# Editing a nanobody against a CENP-V/GFA domain-containing protein

Target sequence: MSHTGHCLCGAIGFAFDGPVTWVLHCHCESCRRATASPMTTFVSVPDAQLAWSGATPAAFASSPGVTRGFCPTCGSPLFYRNDSLPGETHLYVALLDDPGAFTPEGHDFLEERIVWMQPLPDTRTPHA

Starting nanobody (VHH): QVQLQESGGGLEQPGGSLRLSCATSGVTSSIYRMGWYRQAPGKQRELVATFSSSVGIKYADFVEGRFTISRDNAKNTVYLQMNGLRPEDTAVYYCHALQKGRGPEGFDAYWGQGTQVTVSS

Predicted complex (target, then binder):
Amino acid sequence: MSHTGHCLCGAIGFAFDGPVTWVLHCHCESCRRATASPMTTFVSVPDAQLAWSGATPAAFASSPGVTRGFCPTCGSPLFYRNDSLPGETHLYVALLDDPGAFTPEGHDFLEERIVWMQPLPDTRTPHA
Amino acid sequence: QVQLQESGGGLEQPGGSLRLSCATSGVTSSIYRMGWYRQAPGKQRELVATFSSSVGIKYADFVEGRFTISRDNAKNTVYLQMNGLRPEDTAVYYCHALQKGRGPEGFDAYWGQGTQVTVSS
């Protein structure tokens, strides 16, 4: 099944077939600043299945080994990559044509959440 | 400093089983994610299995239910039980740990030296 999304202005699109590695809410300060939002939701996609279309995302080296992509025309944040997580790209669920296709499994950096933010429920699978 | 040591690799027949172990030592109080990657000759290192407190246990699609990741907290050891081995599973298997890094959004990654798994064709 193919999943698609695009930036606000439509100049940059992406597609992937799945399966995805995980879907996760992130509360870290850097993600909040990168999105101007109290939290964001990522889907982690193996690089081998990710295809970009249209214009090329601009890139910002936000920390050592970390790259954040965005649309240079409309400013939409597009991706997060980290050299410590080889072979995967984190895309923002909010940019998907069908964001309801993915259910978030949990929360990263919950200790950095804004004090008034109540965590959304998660569907995290129990582990050993 | 976090140190990872893999063991348990070897030669197996198709359909056989191996159990890989990854012993951890050093400062582990902030380990965010642990798991296994593999790398076949001429290929990029790829995720096999991982776990973290935030998302639980995840497997790569090619695992197809054949492998199981687990941990023994008392022994600081992570395991990969590999069943139904295929020749395509031949690779060096690396234990991987992510620790929340010193930067605002970074991780420090730690890798073991690797253990060879060979499945005859």

The target was a CENP-V/GFA domain-containing protein from Rhodobacterales, or possibly one domain of it. The site combined nonpolar side chains (W22, L24, L85, P86, F109), acidic ones (E88, E105, D108, E111, E112) and a polar patch around S62, S63 and R68. In the starting model, the binder's CDR1 and CDR2 met target D108, its framework leaned on target P19 and P86, and its CDR3 reached target S84, F109 and the polar patch.

All structures were computed, and calculation rather than experiment decided whether an edit strengthened, weakened or maintained binding. Each variant was made from, and compared with, the best design so far, called the reference. Numbering is sequential along each chain and follows no antibody scheme.

## 1. F107P

F107P, in CDR3, was predicted to be severely damaging. The phenylalanine had rested against target F109, and with proline the binder could not be placed reliably. Proline both removes the aromatic ring and constrains the backbone, so either effect could have been responsible.

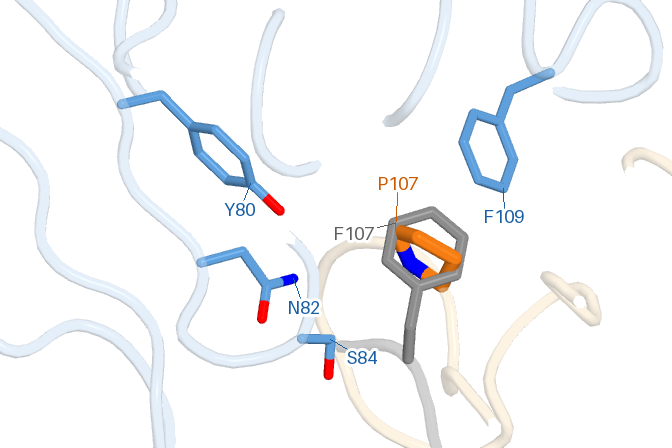
F107P, with the old side chain in gray, the new one in orange and target Y80, N82, S84 and F109 in blue. Throughout, dashed lines are the polar contacts of just the one model drawn; some don't hold up in repeat predictions, and the text doesn't count them.

## 2. R33I

The CDR1 edit R33I ranked far worse than the reference. The arginine had only grazed target W22, L85 and E88, yet isoleucine left no dependable model of the complex. Such light contacts hardly explained the loss, though a positive charge near E88 may have mattered.

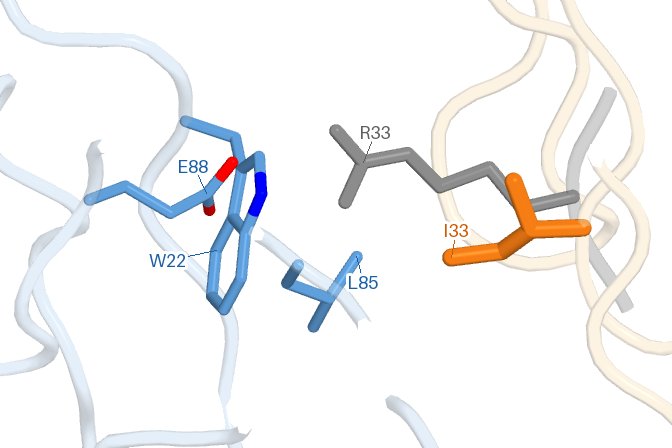
R33I beside target W22, L85 and E88.

## 3. K58Q

In CDR2, K58Q was predicted to be highly damaging. The lysine had formed a salt bridge with target E105, and the variant had no well-defined binding mode. Glutamine is polar but neutral, which suggested that the charge itself was useful here.

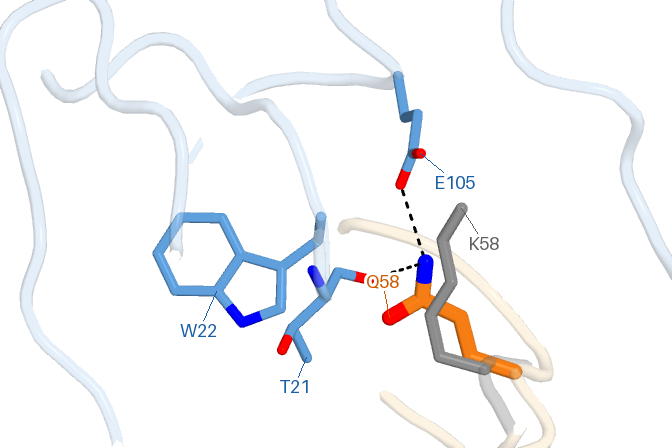
K58Q with target T21, W22 and E105.

## 4. R33M

R33M ranked worse than the reference. Where arginine had brushed target W22, L85 and E88, methionine left the binder's placement uncertain. A long, flexible side chain was apparently not enough without the charged tip.

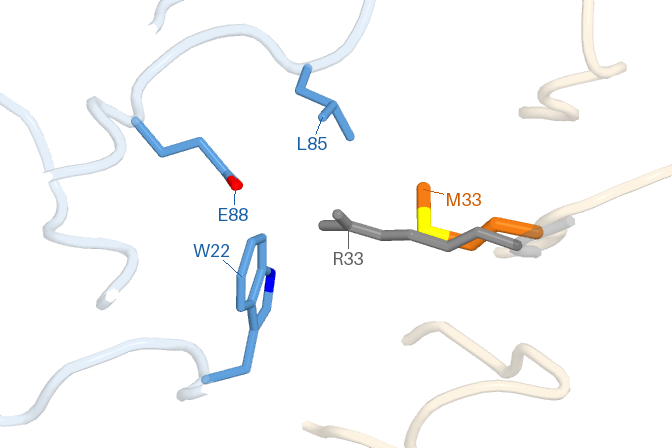
R33M near target W22, L85 and E88.

## 5. L98A

L98A, in CDR3, was predicted to be advantageous and was carried forward into the new reference. Leucine had packed against target L85, whereas alanine scarcely reached it. In the new model, binder F107 also lay against L85 and made a backbone hydrogen bond to target S84. Trimming the leucine may therefore have let the loop settle more favorably, at the price of a direct contact.

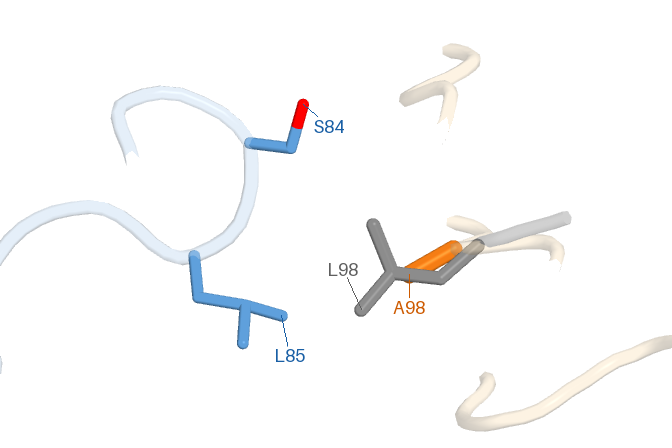
L98A next to target S84 and L85.

## 6. F107H

F107H ranked far worse than the new reference. Phenylalanine had contacted target L85 and F109 while its backbone bonded to S84, but histidine gave no trustworthy arrangement. Histidine keeps a flat ring and an ordinary backbone, so the greater size and hydrophobicity of phenylalanine probably counted.

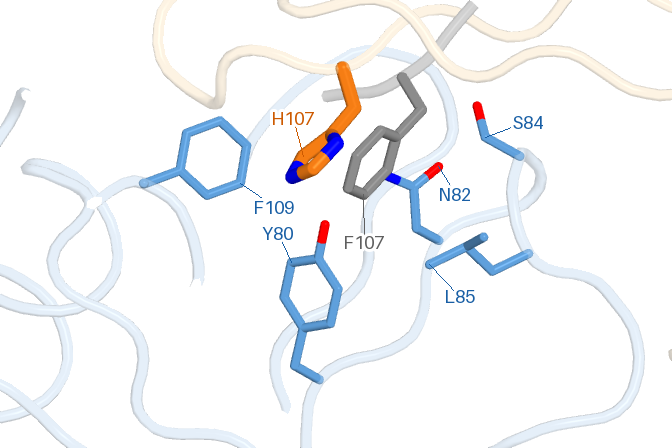
F107H among target Y80, N82, S84, L85 and F109.

## 7. S54Q

The CDR2 edit S54Q ranked better, making L98A/S54Q the reference. Like serine, glutamine packed against target L24 and hydrogen-bonded to D108. The unchanged partners did not explain the gain, although the longer side chain may have reached them with better geometry.

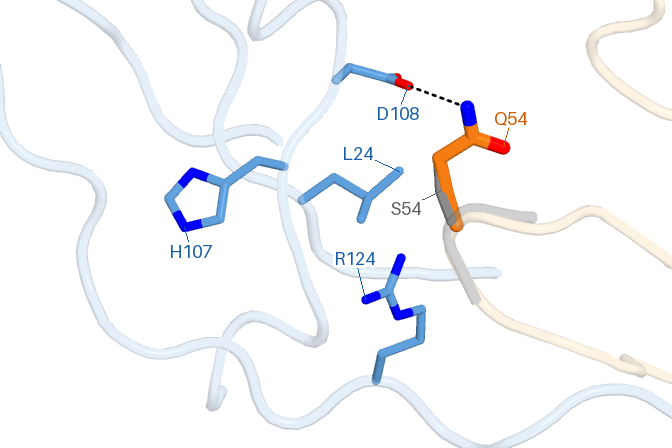
S54Q with target L24, H107, D108 and R124.

## 8. G103T

G103T, in CDR3, was predicted to be tolerated, ranking about level with the reference, and was not kept. Neither residue had a persistent contact with the target. The loop seemed able to accept a branched side chain here without profiting from it.

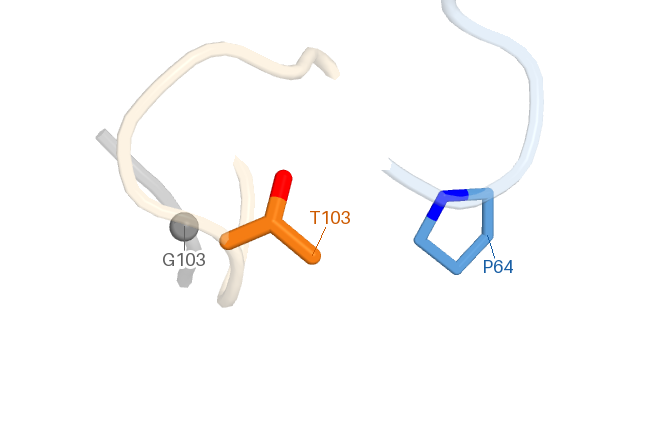
G103T near target P64.

## 9. R33T

R33T was predicted to be strongly damaging. In the current reference the arginine formed a salt bridge with target E88, and with threonine no convincing complex emerged. Isoleucine, methionine and threonine differ in shape and polarity but all lack a positive charge, the simplest reading of why each ranked worse.

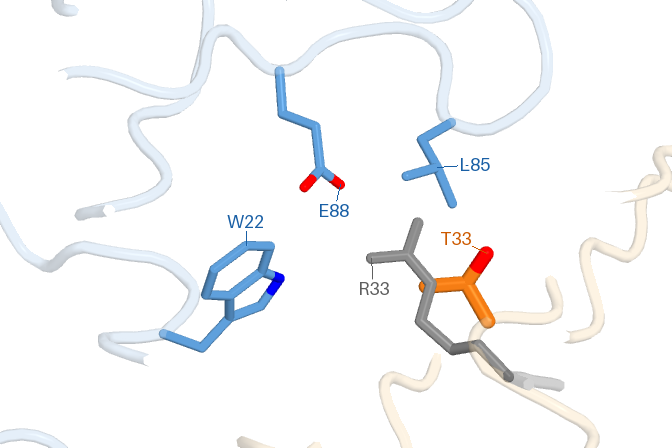
R33T alongside target W22, L85 and E88.

## 10. R102P

The CDR3 variant R102P ranked about the same, and the reference stood. Neither arginine nor proline engaged the target consistently. Together with G103T, this suggested a permissive stretch of loop whose side chains contributed little to the interface.

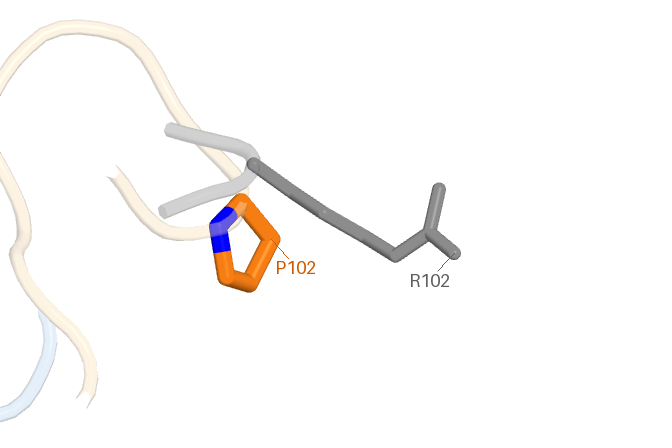
R102P, with no target residue near enough to be drawn.

## 11. F107S

With F107S, the design ranked far worse. The ring that had lain against target L85 and F109 was gone, and the binder's position could not be established. Serine could in principle keep the backbone hydrogen bond to target S84, so lost nonpolar packing was the likelier cause, consistent with the proline and histidine variants.

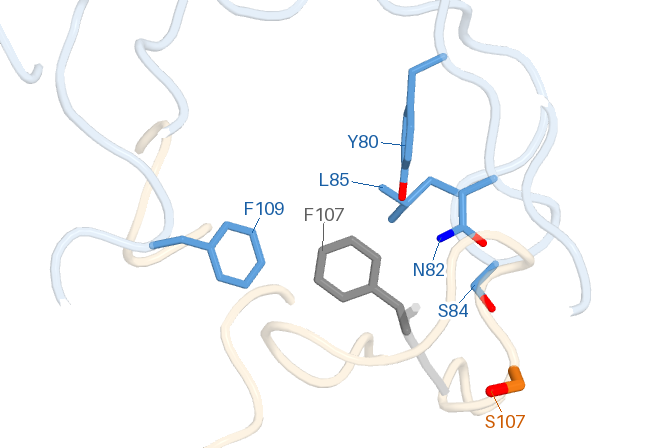
F107S laid onto the reference's pose, with target Y80, N82, S84, L85 and F109.

## 12. A109Q

A109Q, near the end of CDR3, was predicted to be very damaging. The alanine's methyl group had sat against target S84, while the glutamine variant yielded no reliable docking. There was probably too little room beside this target loop for a longer side chain.

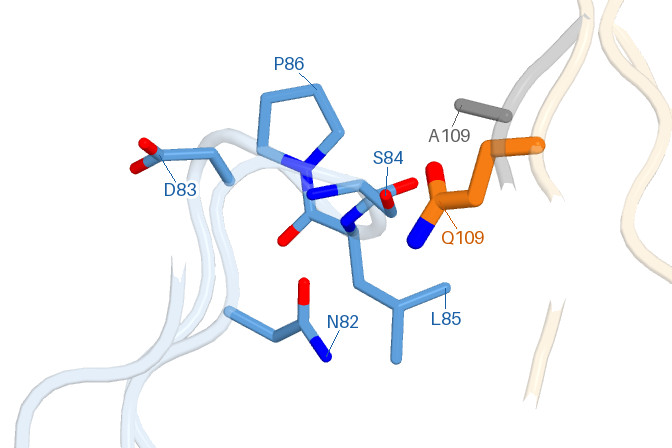
A109Q laid onto the reference's pose, with target N82, D83, S84, L85 and P86.

## 13. E105P

E105P, in the binder's CDR3, ranked far worse than the reference. The glutamate had nestled among target S30, S62, S63 and V66, hydrogen-bonding to S62 and to both the side chain and backbone of S63. It had also formed a salt bridge with target R68, and its own backbone had bonded to target Y80.

With proline, the geometry of the complex was unresolved. Proline has no carboxylate or backbone NH and can reshape a loop, so several losses may have come together.

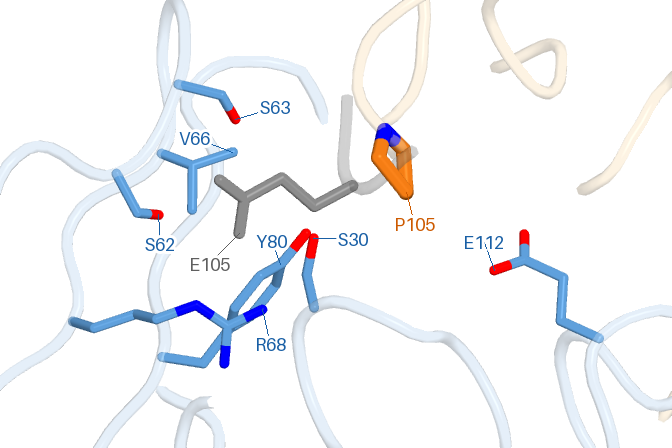
Binder E105P amid target S30, S62, S63, V66, R68, Y80 and E112.

## 14. Y32F

The CDR1 edit Y32F was predicted to be severely damaging. Tyrosine had packed against target D108 and hydrogen-bonded to it, whereas phenylalanine held no lasting contact. Binder Q54 also lost its hydrogen bond to D108, and a new backbone bond from binder A109 to target S84 did not compensate. Since only a hydroxyl was removed, that group appeared to help organize the interface around D108.

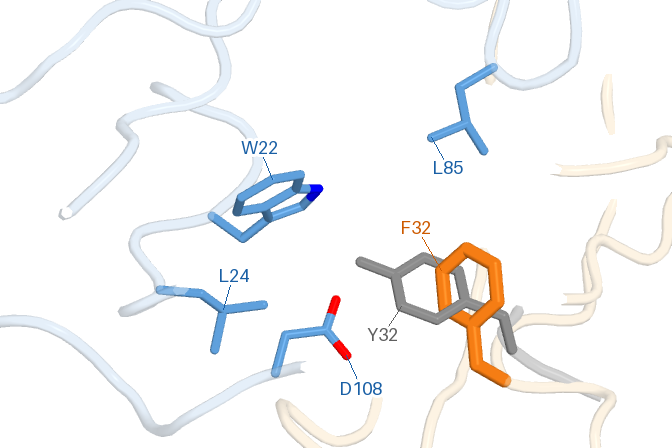
Y32F with target W22, L24, L85 and D108.

## 15. Y32S

Y32S ranked far worse than the reference. Serine kept neither the tyrosine's hydrogen bond to target D108 nor its packing. Binder R33 switched its salt bridge from target E88 to D108, without rescuing the design. A hydroxyl alone seemed insufficient, presumably because the ring was needed to carry it to the aspartate.

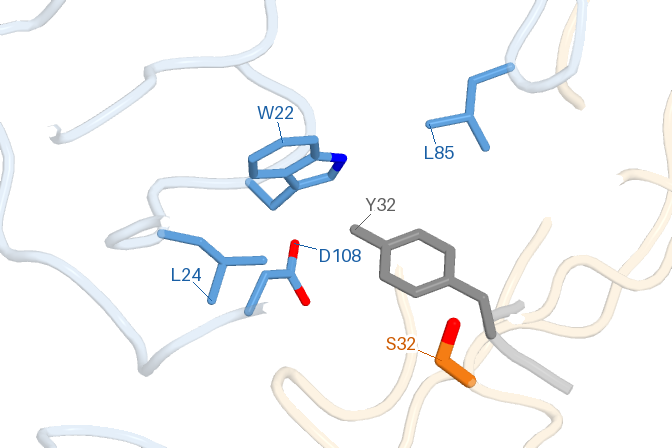
Y32S beside target W22, L24, L85 and D108.

## 16. Q54R

Q54R was predicted to be tolerated, with no clear gain, so glutamine stayed. Arginine still packed against target L24 and replaced the hydrogen bond to D108 with a salt bridge. Elsewhere, binder K100 lost its salt bridge with target E111, and the two changes may have offset each other.

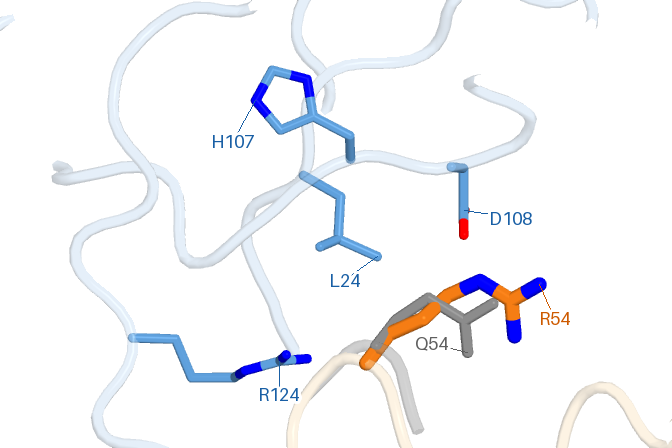
Q54R near target L24, H107, D108 and R124.

## The final design

The best design was L98A/S54Q. It ranked far better than the start, and its interface was predicted with moderate confidence.

Final sequence: QVQLQESGGGLEQPGGSLRLSCATSGVTSSIYRMGWYRQAPGKQRELVATFSSQVGIKYADFVEGRFTISRDNAKNTVYLQMNGLRPEDTAVYYCHAAQKGRGPEGFDAYWGQGTQVTVSS

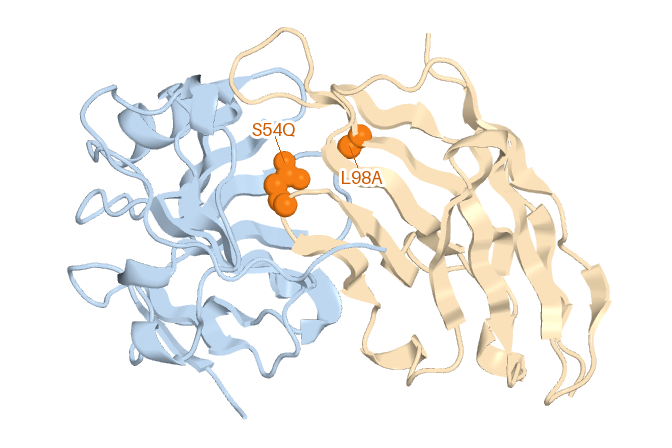
The whole final complex, with the target in pale blue, the binder in pale orange and the side chains changed by L98A/S54Q as orange spheres.

## What this target wants from a binder

The predictions favored a binder that met the target's acidic residues with positive charges and well-placed hydrogen-bond donors. That meant binder R33 for target E88, binder K58 for target E105, and binder Y32, with both ring and hydroxyl, for target D108. At binder position 54, beside target L24 and D108, glutamine was preferred to serine, and arginine did about as well as glutamine.

In CDR3, they favored a hydrophobic phenylalanine at 107 against target L85 and F109, and small side chains at 98 and 109 beside target S84 and L85. Glutamate at binder 105 suited the target's serines and R68, although proline was the only alternative tried. Binder Y37, V55, D61, H96, K100 and W111 also made modelled contacts, but their importance went untested.

The edits at binder 102 and 103 made little difference. The changes to avoid, by these predictions, were neutralizing binder R33 or K58, stripping Y32 of its hydroxyl or ring, making F107 smaller or more polar, placing proline at 105, and enlarging A109 to glutamine.